# Fitting a nanobody loop to a crystallin domain

How can a protein loop grip a surface where greasy side chains lie next to charged ones? It has to cover the hydrocarbon while leaving charges and backbone groups with water or a polar partner. That is the problem posed by this site on a beta/gamma crystallin 'Greek key' domain-containing protein from Solitalea koreensis.

Target sequence: MIDNHLPGKYITVYDKCNYSGKQFNLKPGVYGQSQFNSTMYKKVSSIKIPPGFIVKVFTGDDFNGTTAIYTKSVACLDSVFNNNIGSVIIEQVGSRPVGSH

Starting nanobody: DVQLVESGGGLVNPGGSLRLSCAASGRTISDYAMGWFRQAPGKEREFVVAISARGKTDDAVSLEGRFTISRDNAKNTVYLQINSLRPEDTAVYYCASTVFRYYVGYFRPGAVDYWGQGTLVTVSS

Predicted starting complex, target first:
């Protein structure tokens, strides 16, 4: 296998478009309002998403409201989600956990 | 384009067993997390059990292991086996699917992308 696939261990959220401003890394997991970084809650404008990640965002605090699914980086969130993401679910696929088999 | 169609609901006696089916189209169920939810009259829809693409299962602790999920990949069908039925198990049971493949421990209503129409299970009191 020549694919030296080193998928990222996290996605990165930014409070400005084009991957700029304040940033915070999120590992795969479930992020309701209490798990979401307080400086990034309803402040996200762009998202870097490495290959192998599925990111589902919600405008509501605990997986309610309008949703969108991203599998590629988003240079600027549209008006529904820009500065309006209240909760997130992140899965990394295509990578095996450490110690598996 | 994904459709989930539940069947097998009906009236059952307490202590009995029932198997629900969920036939899927538009998606290969072995590649995704699948699950079951239920909604009793006057209550919010609640998680019952889920199975990942790798076969890992997770069930609601309050249901004491009485609910078992399985699948038949050749028929593209997911099953819910309900044992030791109680009157409080009376509910509409919904088949669910997500875009997630491996994540079952957080299989919540907000994570569901596709719902079936539901099938009613009534346990006589």
């Amino acid at each position: 296998m020549i694919d030296n696939h080193l998928p990222g261990k996290y996605i990165t959220v930014y409070d400005k478009c084009n991957y700029s401003g304040k940033q915070f890394n999120l590992k795969p997991g479930v992020y309701g309002q209490s798990q979401f970084n307080s400086t990034m809650y309803k402040k996200v404008s762009s998202i870097k998403i490495p290959p192998g990640f599925i990111v589902k965002v919600f405008t509501g605090d605990d997986f309610n409201g309008t949703t969108a699914i991203y599998t590629k980086s988003v240079a600027c969130l549209d008006s529904v989600f820009n500065n309006n993401i209240g909760s997130v679910i992140i899965e990394q696929v295509g990578s095996r956990p450490v110690g598996s088999h | 384009d994904v459709q989930l169609v539940e069947s097998g609901g009906g009236l059952v006696n307490p202590g009995g067993s029932l198997r629900l089916s969920c036939a899927a189209s538009g998606r290969t169920i072995s590649d995704y997390a699948m699950g079951w939810f239920r909604q009793a009259p006057g209550k919010e829809r609640e998680f019952v059990v889920a199975i990942s693409a790798r076969g890992k299962t997770d069930d609601a602790v309050s249901l004491e292991g009485r609910f078992t999920i399985s699948r038949d990949n050749a028929k593209n069908t997911v099953y819910l086996q309900i044992n030791s039925l109680r009157p409080e198990d009376t509910a509409v049971y919904y088949c669910a699917s997500t875009v997630f493949r491996y994540y079952v421990g957080y299989f919540r209503p907000g994570a569901v992308d596709y719902w079936g129409q539901g099938t009613l299970v009534t346990v006589s009191s």

All structures and binding effects here are computed rather than measured, and may be mistaken. Residues are numbered sequentially along each chain, not by an antibody scheme.

The nanobody meets the target through its third binding loop, CDR3. The target's strands offer hydrophobic Val30, Ile54, Phe58, Ile69 and Ile89 alongside charged Lys56 and Glu91. Each trial replaces nanobody residues in the template, meaning the best design so far, and is compared with it.

## CDR3 across the strands

Problem 1. What follows from changing Tyr103 to Val and Asp113 to Trp, both in CDR3?

Solution. The variant ranks worse and cannot be placed reliably on the target. In the template, Tyr103 lies against target Val30 and Ile89 and hydrogen-bonds through its backbone to Glu91, while Asp113 forms a salt bridge with Lys56. Losing either the ring or the charge could be responsible.

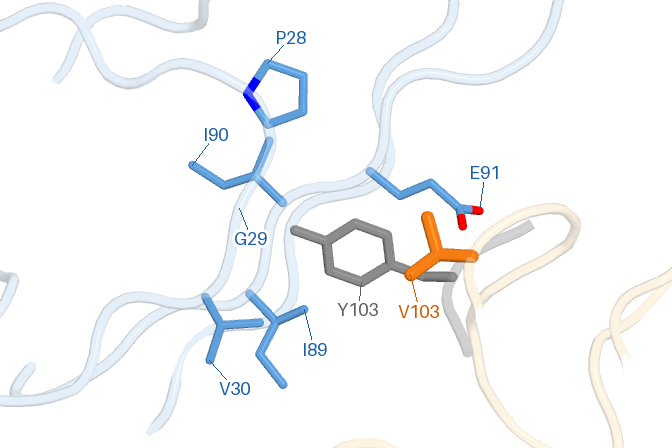
Tyr103 to Val, overlaid on the template pose near target Val30, Ile89 and Glu91, with the old side chain gray, the new one orange and target residues blue. Only one of the repeated predictions is pictured each time, with dashes for its possible hydrogen bonds; the description keeps to bonds found in a majority of the models.

Problem 2. How does CDR3 take Phe100 to Val with Gly110 to Arg?

Solution. The predicted effect is negative, and the pose becomes uncertain. Phe100 covers target Ile54, Ile89 and Glu91, a span valine may not reach. Gly110 makes a backbone hydrogen bond to target Lys56, so arginine could bring both bulk and a like charge too close.

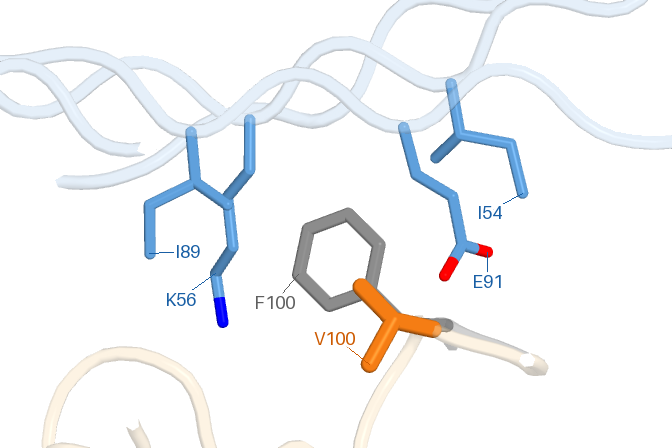
Phe100 to Val, overlaid on the template pose near target Ile54, Ile89 and Glu91.

Problem 3. What about Gly110 to Ala alone?

Solution. This is predicted to improve binding, and it becomes the template. Position 110 trades its hydrogen bond to target Lys56 for contact with Phe58 and Asn64, and neighboring Ala111 also reaches Phe58. The methyl group probably fills a small gap, and may stiffen the loop.

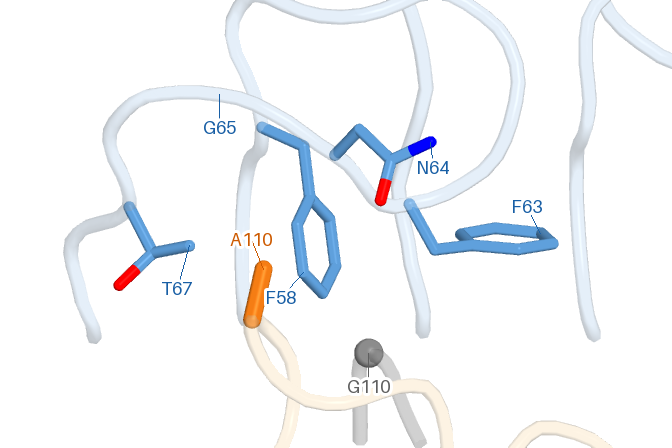
Gly110 to Ala beside target Phe58, Phe63 and Asn64.

## The interface margins

Problem 4. What happens with Ile29 to Val in CDR1, plus Tyr102 to Lys and Phe107 to Trp in CDR3?

Solution. The design ranks better, and all three replacements are carried forward. Positions 29 and 107 have no lasting target contact before or after. Lys102 keeps the tyrosine's backbone hydrogen bond and packing with target Glu91 but gives up Val93. Elsewhere, Ala110 gains a backbone bond to Lys56 and Tyr106 leaves Val30. Lysine may suit the nearby acid, but no replacement can be credited separately.

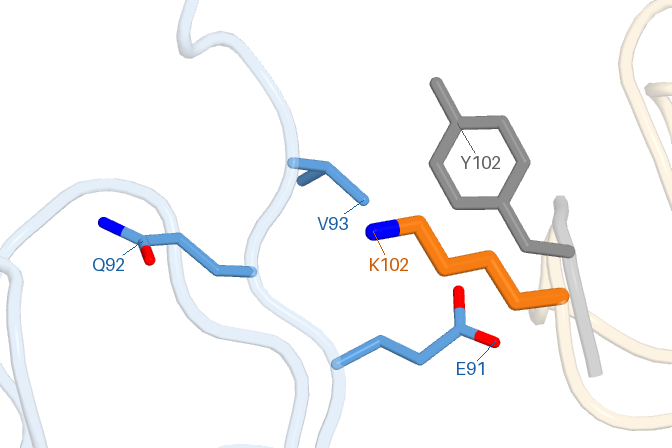
Tyr102 to Lys near target Glu91 and Val93.

Problem 5. Does Asp58 to Asn, in CDR2, make a difference?

Solution. The ranking is essentially unchanged, so the template stays. Neither side chain holds a contact with the target, which may be why removing the charge matters so little.

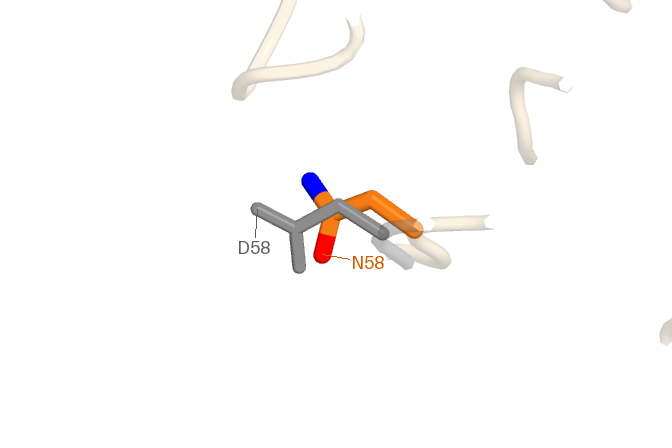
Asp58 to Asn, with no target residue close enough to draw.

## Around target Ile69 and Lys56

Problem 6. How do Val99 to Met and Ala111 to Glu fare in CDR3?

Solution. They rank far worse, with no dependable pose. Val99 rests on target Ile69, while Ala111 touches Phe58 and bonds through its backbone to Lys56. Glutamate might seem a good partner for that lysine, but could push a charge against the aromatic ring. The longer methionine may also fit poorly.

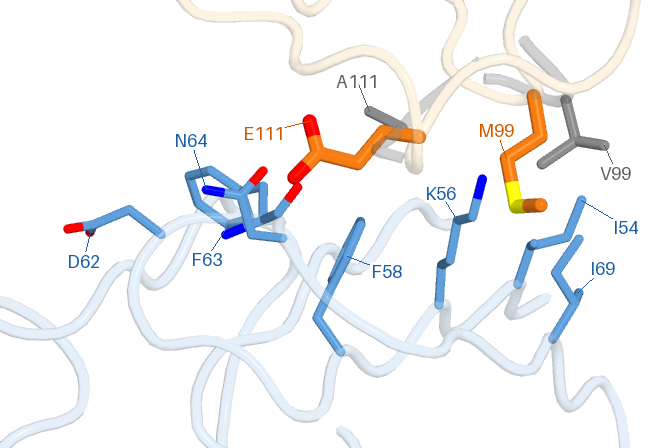
Val99 to Met and Ala111 to Glu, overlaid on the template pose near target Lys56, Phe58 and Ile69.

Problem 7. What if CDR3 becomes greasier, with Val99 to Ile, Arg101 to Phe and Arg108 to Met?

Solution. Binding is predicted to be greatly impaired, and no clear placement emerges. In the template, Val99 meets target Ile69, Arg101 makes a backbone bond to Glu91, and Arg108 lies against Phe63 and Asn64. Arginine can pack with its stem while its tip stays in water, a double role these substitutes may be unable to fill.

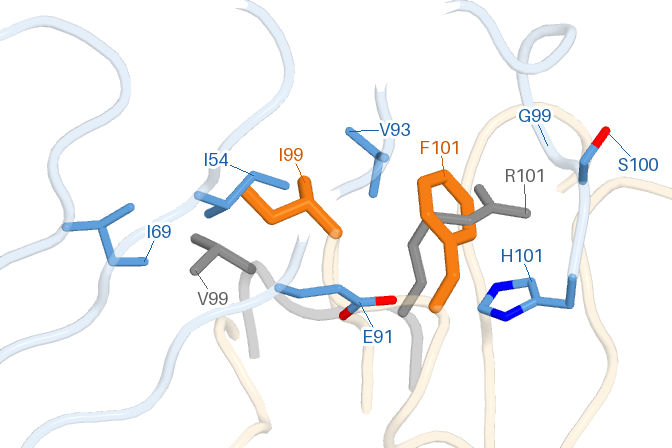
Val99 to Ile and Arg101 to Phe near target Ile69, Glu91 and Val93.

Problem 8. What comes of Phe100 to Arg with Asp113 to Gln?

Solution. The variant is far inferior by the score, and its pose is unresolved. Phe100 sits against target Lys56, Ile89 and Glu91, and Asp113 pairs with Lys56. Adding a positive charge near that lysine while removing its counter-charge is a plausible cause.

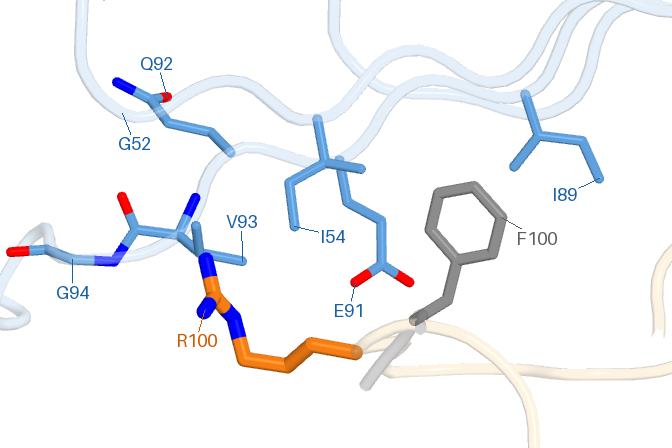
Phe100 to Arg, overlaid on the template pose near target Ile54, Ile89 and Glu91.

## The middle and return of CDR3

Problem 9. What does Asp58 to Asn do when joined by Gly105 to Asp in CDR3?

Solution. The predicted effect is positive, and both enter the template. Neither position steadily touches the target before or after, but other contacts shift. Tyr103 gains packing and a backbone partner at target Gly29 while losing its own backbone bond to Glu91, and Arg101 takes over from Lys102 in packing against Glu91. Since Asn58 alone was neutral, Asp105 is the likelier cause, perhaps by reshaping the loop.

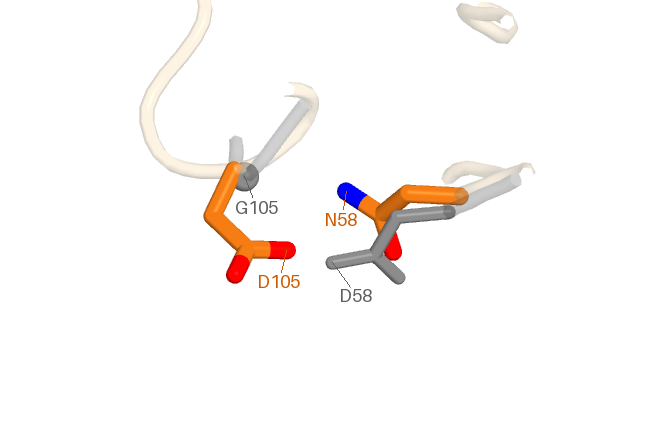
Asp58 to Asn and Gly105 to Asp, with no target residue close enough to draw.

Problem 10. How does Ala110 to Trp compare?

Solution. It ranks far worse, leaving no trustworthy pose. Ala110 nestles against target Phe58 and Asn64, with its backbone bonded to Lys56. This lone replacement suggests room for a methyl group but not for a double ring.

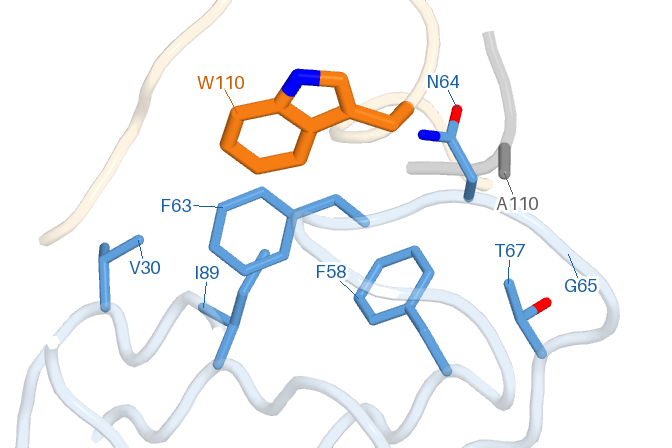
Ala110 to Trp among target Phe58, Phe63 and Asn64.

Problem 11. What is the result of Phe100 to Tyr, Ala110 to Arg and Asp113 to Ser?

Solution. The predicted effect is strongly negative, and the placement is again uncertain. Tyrosine adds a hydroxyl to the ring covering target Ile54, Lys56, Ile89 and Glu91. Arginine probably overfills the space by Phe58, and serine cannot make the Lys56 salt bridge. Their shares of the loss are unknown.

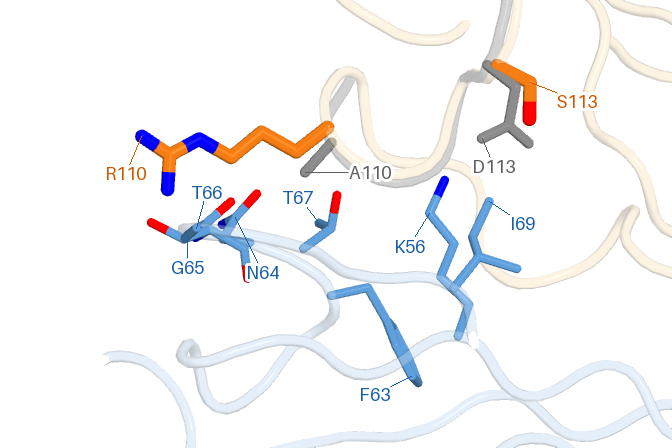
Ala110 to Arg and Asp113 to Ser, overlaid on the template pose near target Lys56, Phe63 and Asn64.

## Along the Glu91 strand

Problem 12. How do Arg101 to His, Tyr103 to His and Tyr106 to Phe perform in CDR3?

Solution. Together they are much inferior by the score. His101 preserves the arginine's contacts with target Glu91 and Val93, and Phe106 keeps Val30 while exchanging Phe63 for Ile89. His103 retains a bond to the Ile90 backbone and contact with Glu91, but loses the Gly29 bond and the packing on Gly29, Val30, Ile89 and Ile90. That shrunken footprint is the leading suspect.

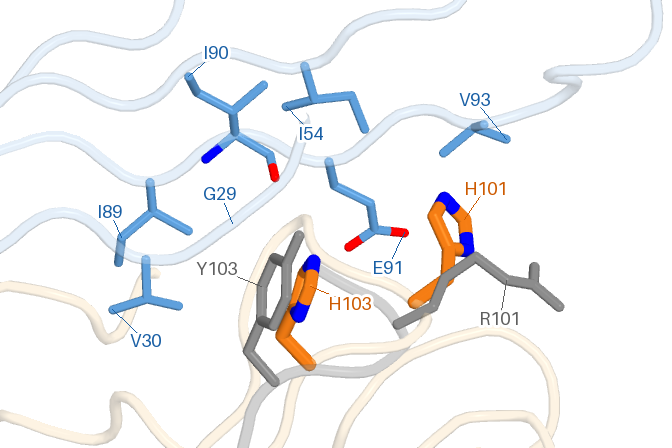
Arg101 to His and Tyr103 to His near target Val30, Ile89, Glu91 and Val93.

Problem 13. What does Arg101 to Asn do by itself?

Solution. It is predicted to impair binding. The backbone bond to target Glu91 survives, but side-chain contact with Glu91 and Val93 disappears. Asparagine seems too short, and also lacks the positive charge that could complement the acid.

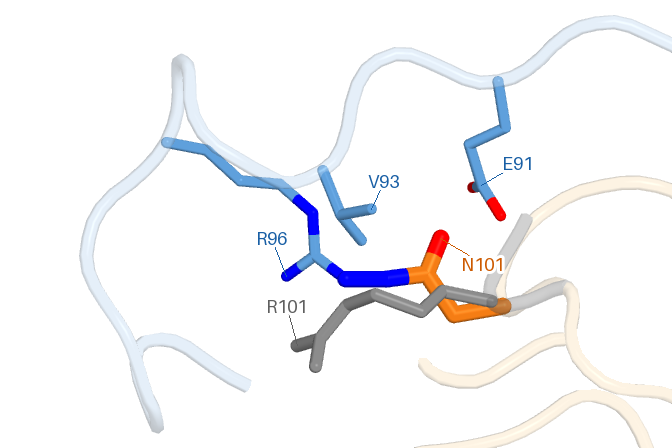
Arg101 to Asn beside target Glu91 and Val93.

Problem 14. What about Tyr103 to His with Pro109 to Val, also in CDR3?

Solution. The pair ranks far worse. His103 still touches target Gly29, Val30 and Glu91, but loses the hydrogen bonds to the Gly29 and Ile90 backbones and the packing against Ile89 and Ile90. Histidine probably lacks tyrosine's reach. Position 109 has no persistent contact either way, though removing proline could loosen the loop.

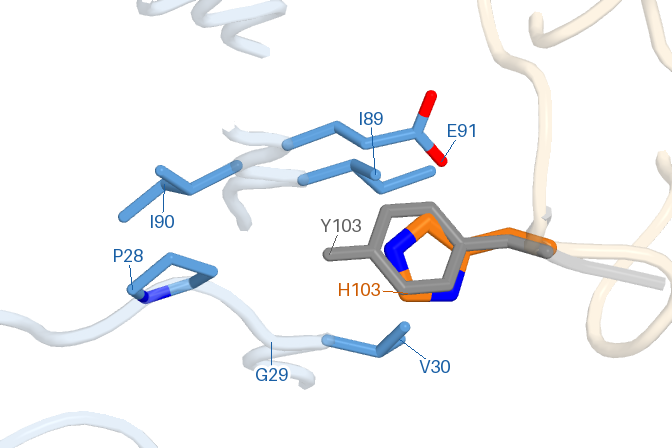
Tyr103 to His near target Gly29, Val30, Ile89 and Ile90.

Problem 15. What follows from Phe100 to Trp, Tyr103 to Trp and Asp113 to Gly?

Solution. Predicted binding is severely impaired, with no convincing pose. The template's two rings share target Ile89 and Glu91, so enlarging both may crowd them. Tyr103's hydroxyl and Asp113's salt bridge to Lys56 are removed as well.

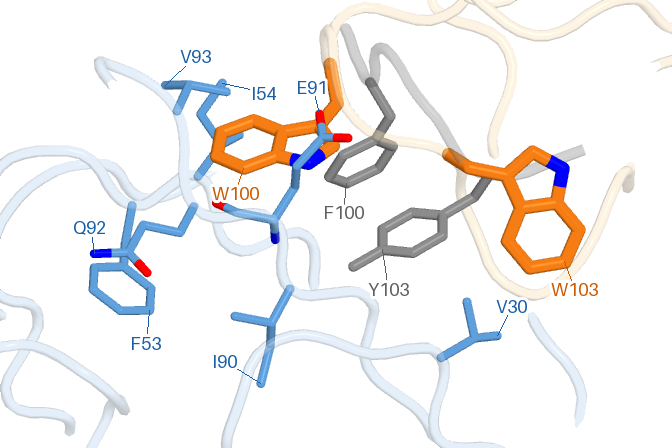
Phe100 to Trp and Tyr103 to Trp, overlaid on the template pose near target Val30, Ile54 and Glu91.

Problem 16. How do Phe100 to Tyr, Arg108 to Gln and Ala111 to Leu fare?

Solution. This variant ranks far worse and has no well-defined placement. Leucine may be too bulky where Ala111 meets target Phe58, and glutamine offers less surface than Arg108 does to Phe63. Tyrosine could bury a hydroxyl near Ile54 and Ile89, but the three effects cannot be separated.

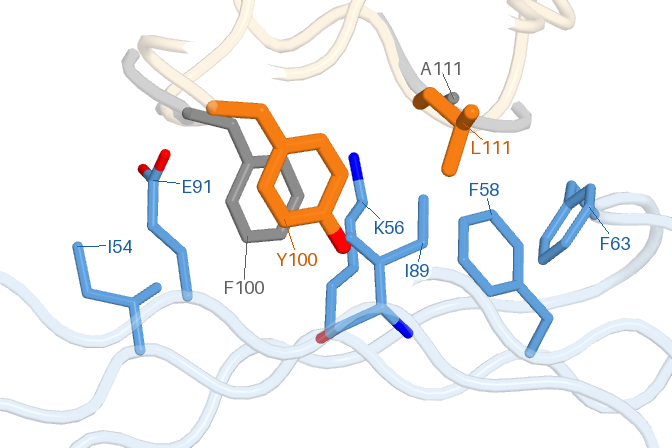
Phe100 to Tyr and Ala111 to Leu, overlaid on the template pose near target Ile54, Phe58 and Ile89.

## What the target asks of a binder

The best design comes from trial 9 and carries Ile29 to Val, Asp58 to Asn, Tyr102 to Lys, Gly105 to Asp, Phe107 to Trp and Gly110 to Ala. It ranks far better than the start, though confidence in its modelled interface is only moderate.

Final nanobody: DVQLVESGGGLVNPGGSLRLSCAASGRTVSDYAMGWFRQAPGKEREFVVAISARGKTNDAVSLEGRFTISRDNAKNTVYLQINSLRPEDTAVYYCASTVFRKYVDYWRPAAVDYWGQGTLVTVSS

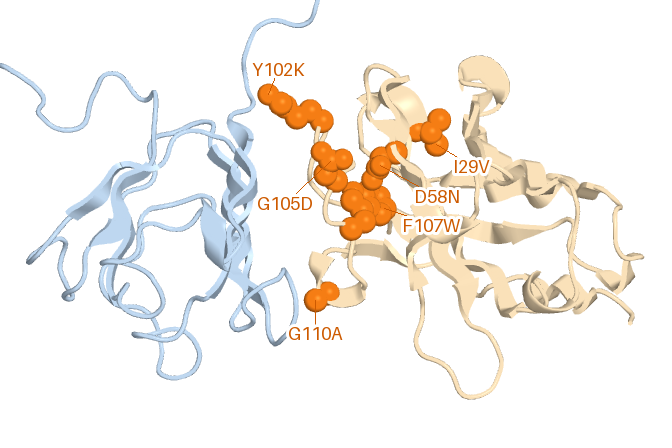
The final complex, with the target pale blue, the nanobody pale orange and side chains that differ from the start as orange spheres.

The predictions favor a CDR3 with two aromatic anchors: Phe100 over target Ile54 and Ile89, and Tyr103 over Val30 and Ile89, hydrogen-bonded to the Gly29 and Ile90 backbones. Between them, Arg101 and Lys102 bond through their backbones to target Glu91, with position 101 apparently needing enough length to reach Val93. Binder Val99 covers Ile69, while Tyr106 and Arg108 meet Phe63. Small alanines at 110 and 111 suit target Phe58, and acidic Asp113 complements Lys56.

The predictions most directly discourage bulk at 110 and a short neutral residue at 101. Replacing either aromatic anchor, enlarging Ala111 or removing the acid at 113 also looks unfavorable, although these were only tried alongside other replacements.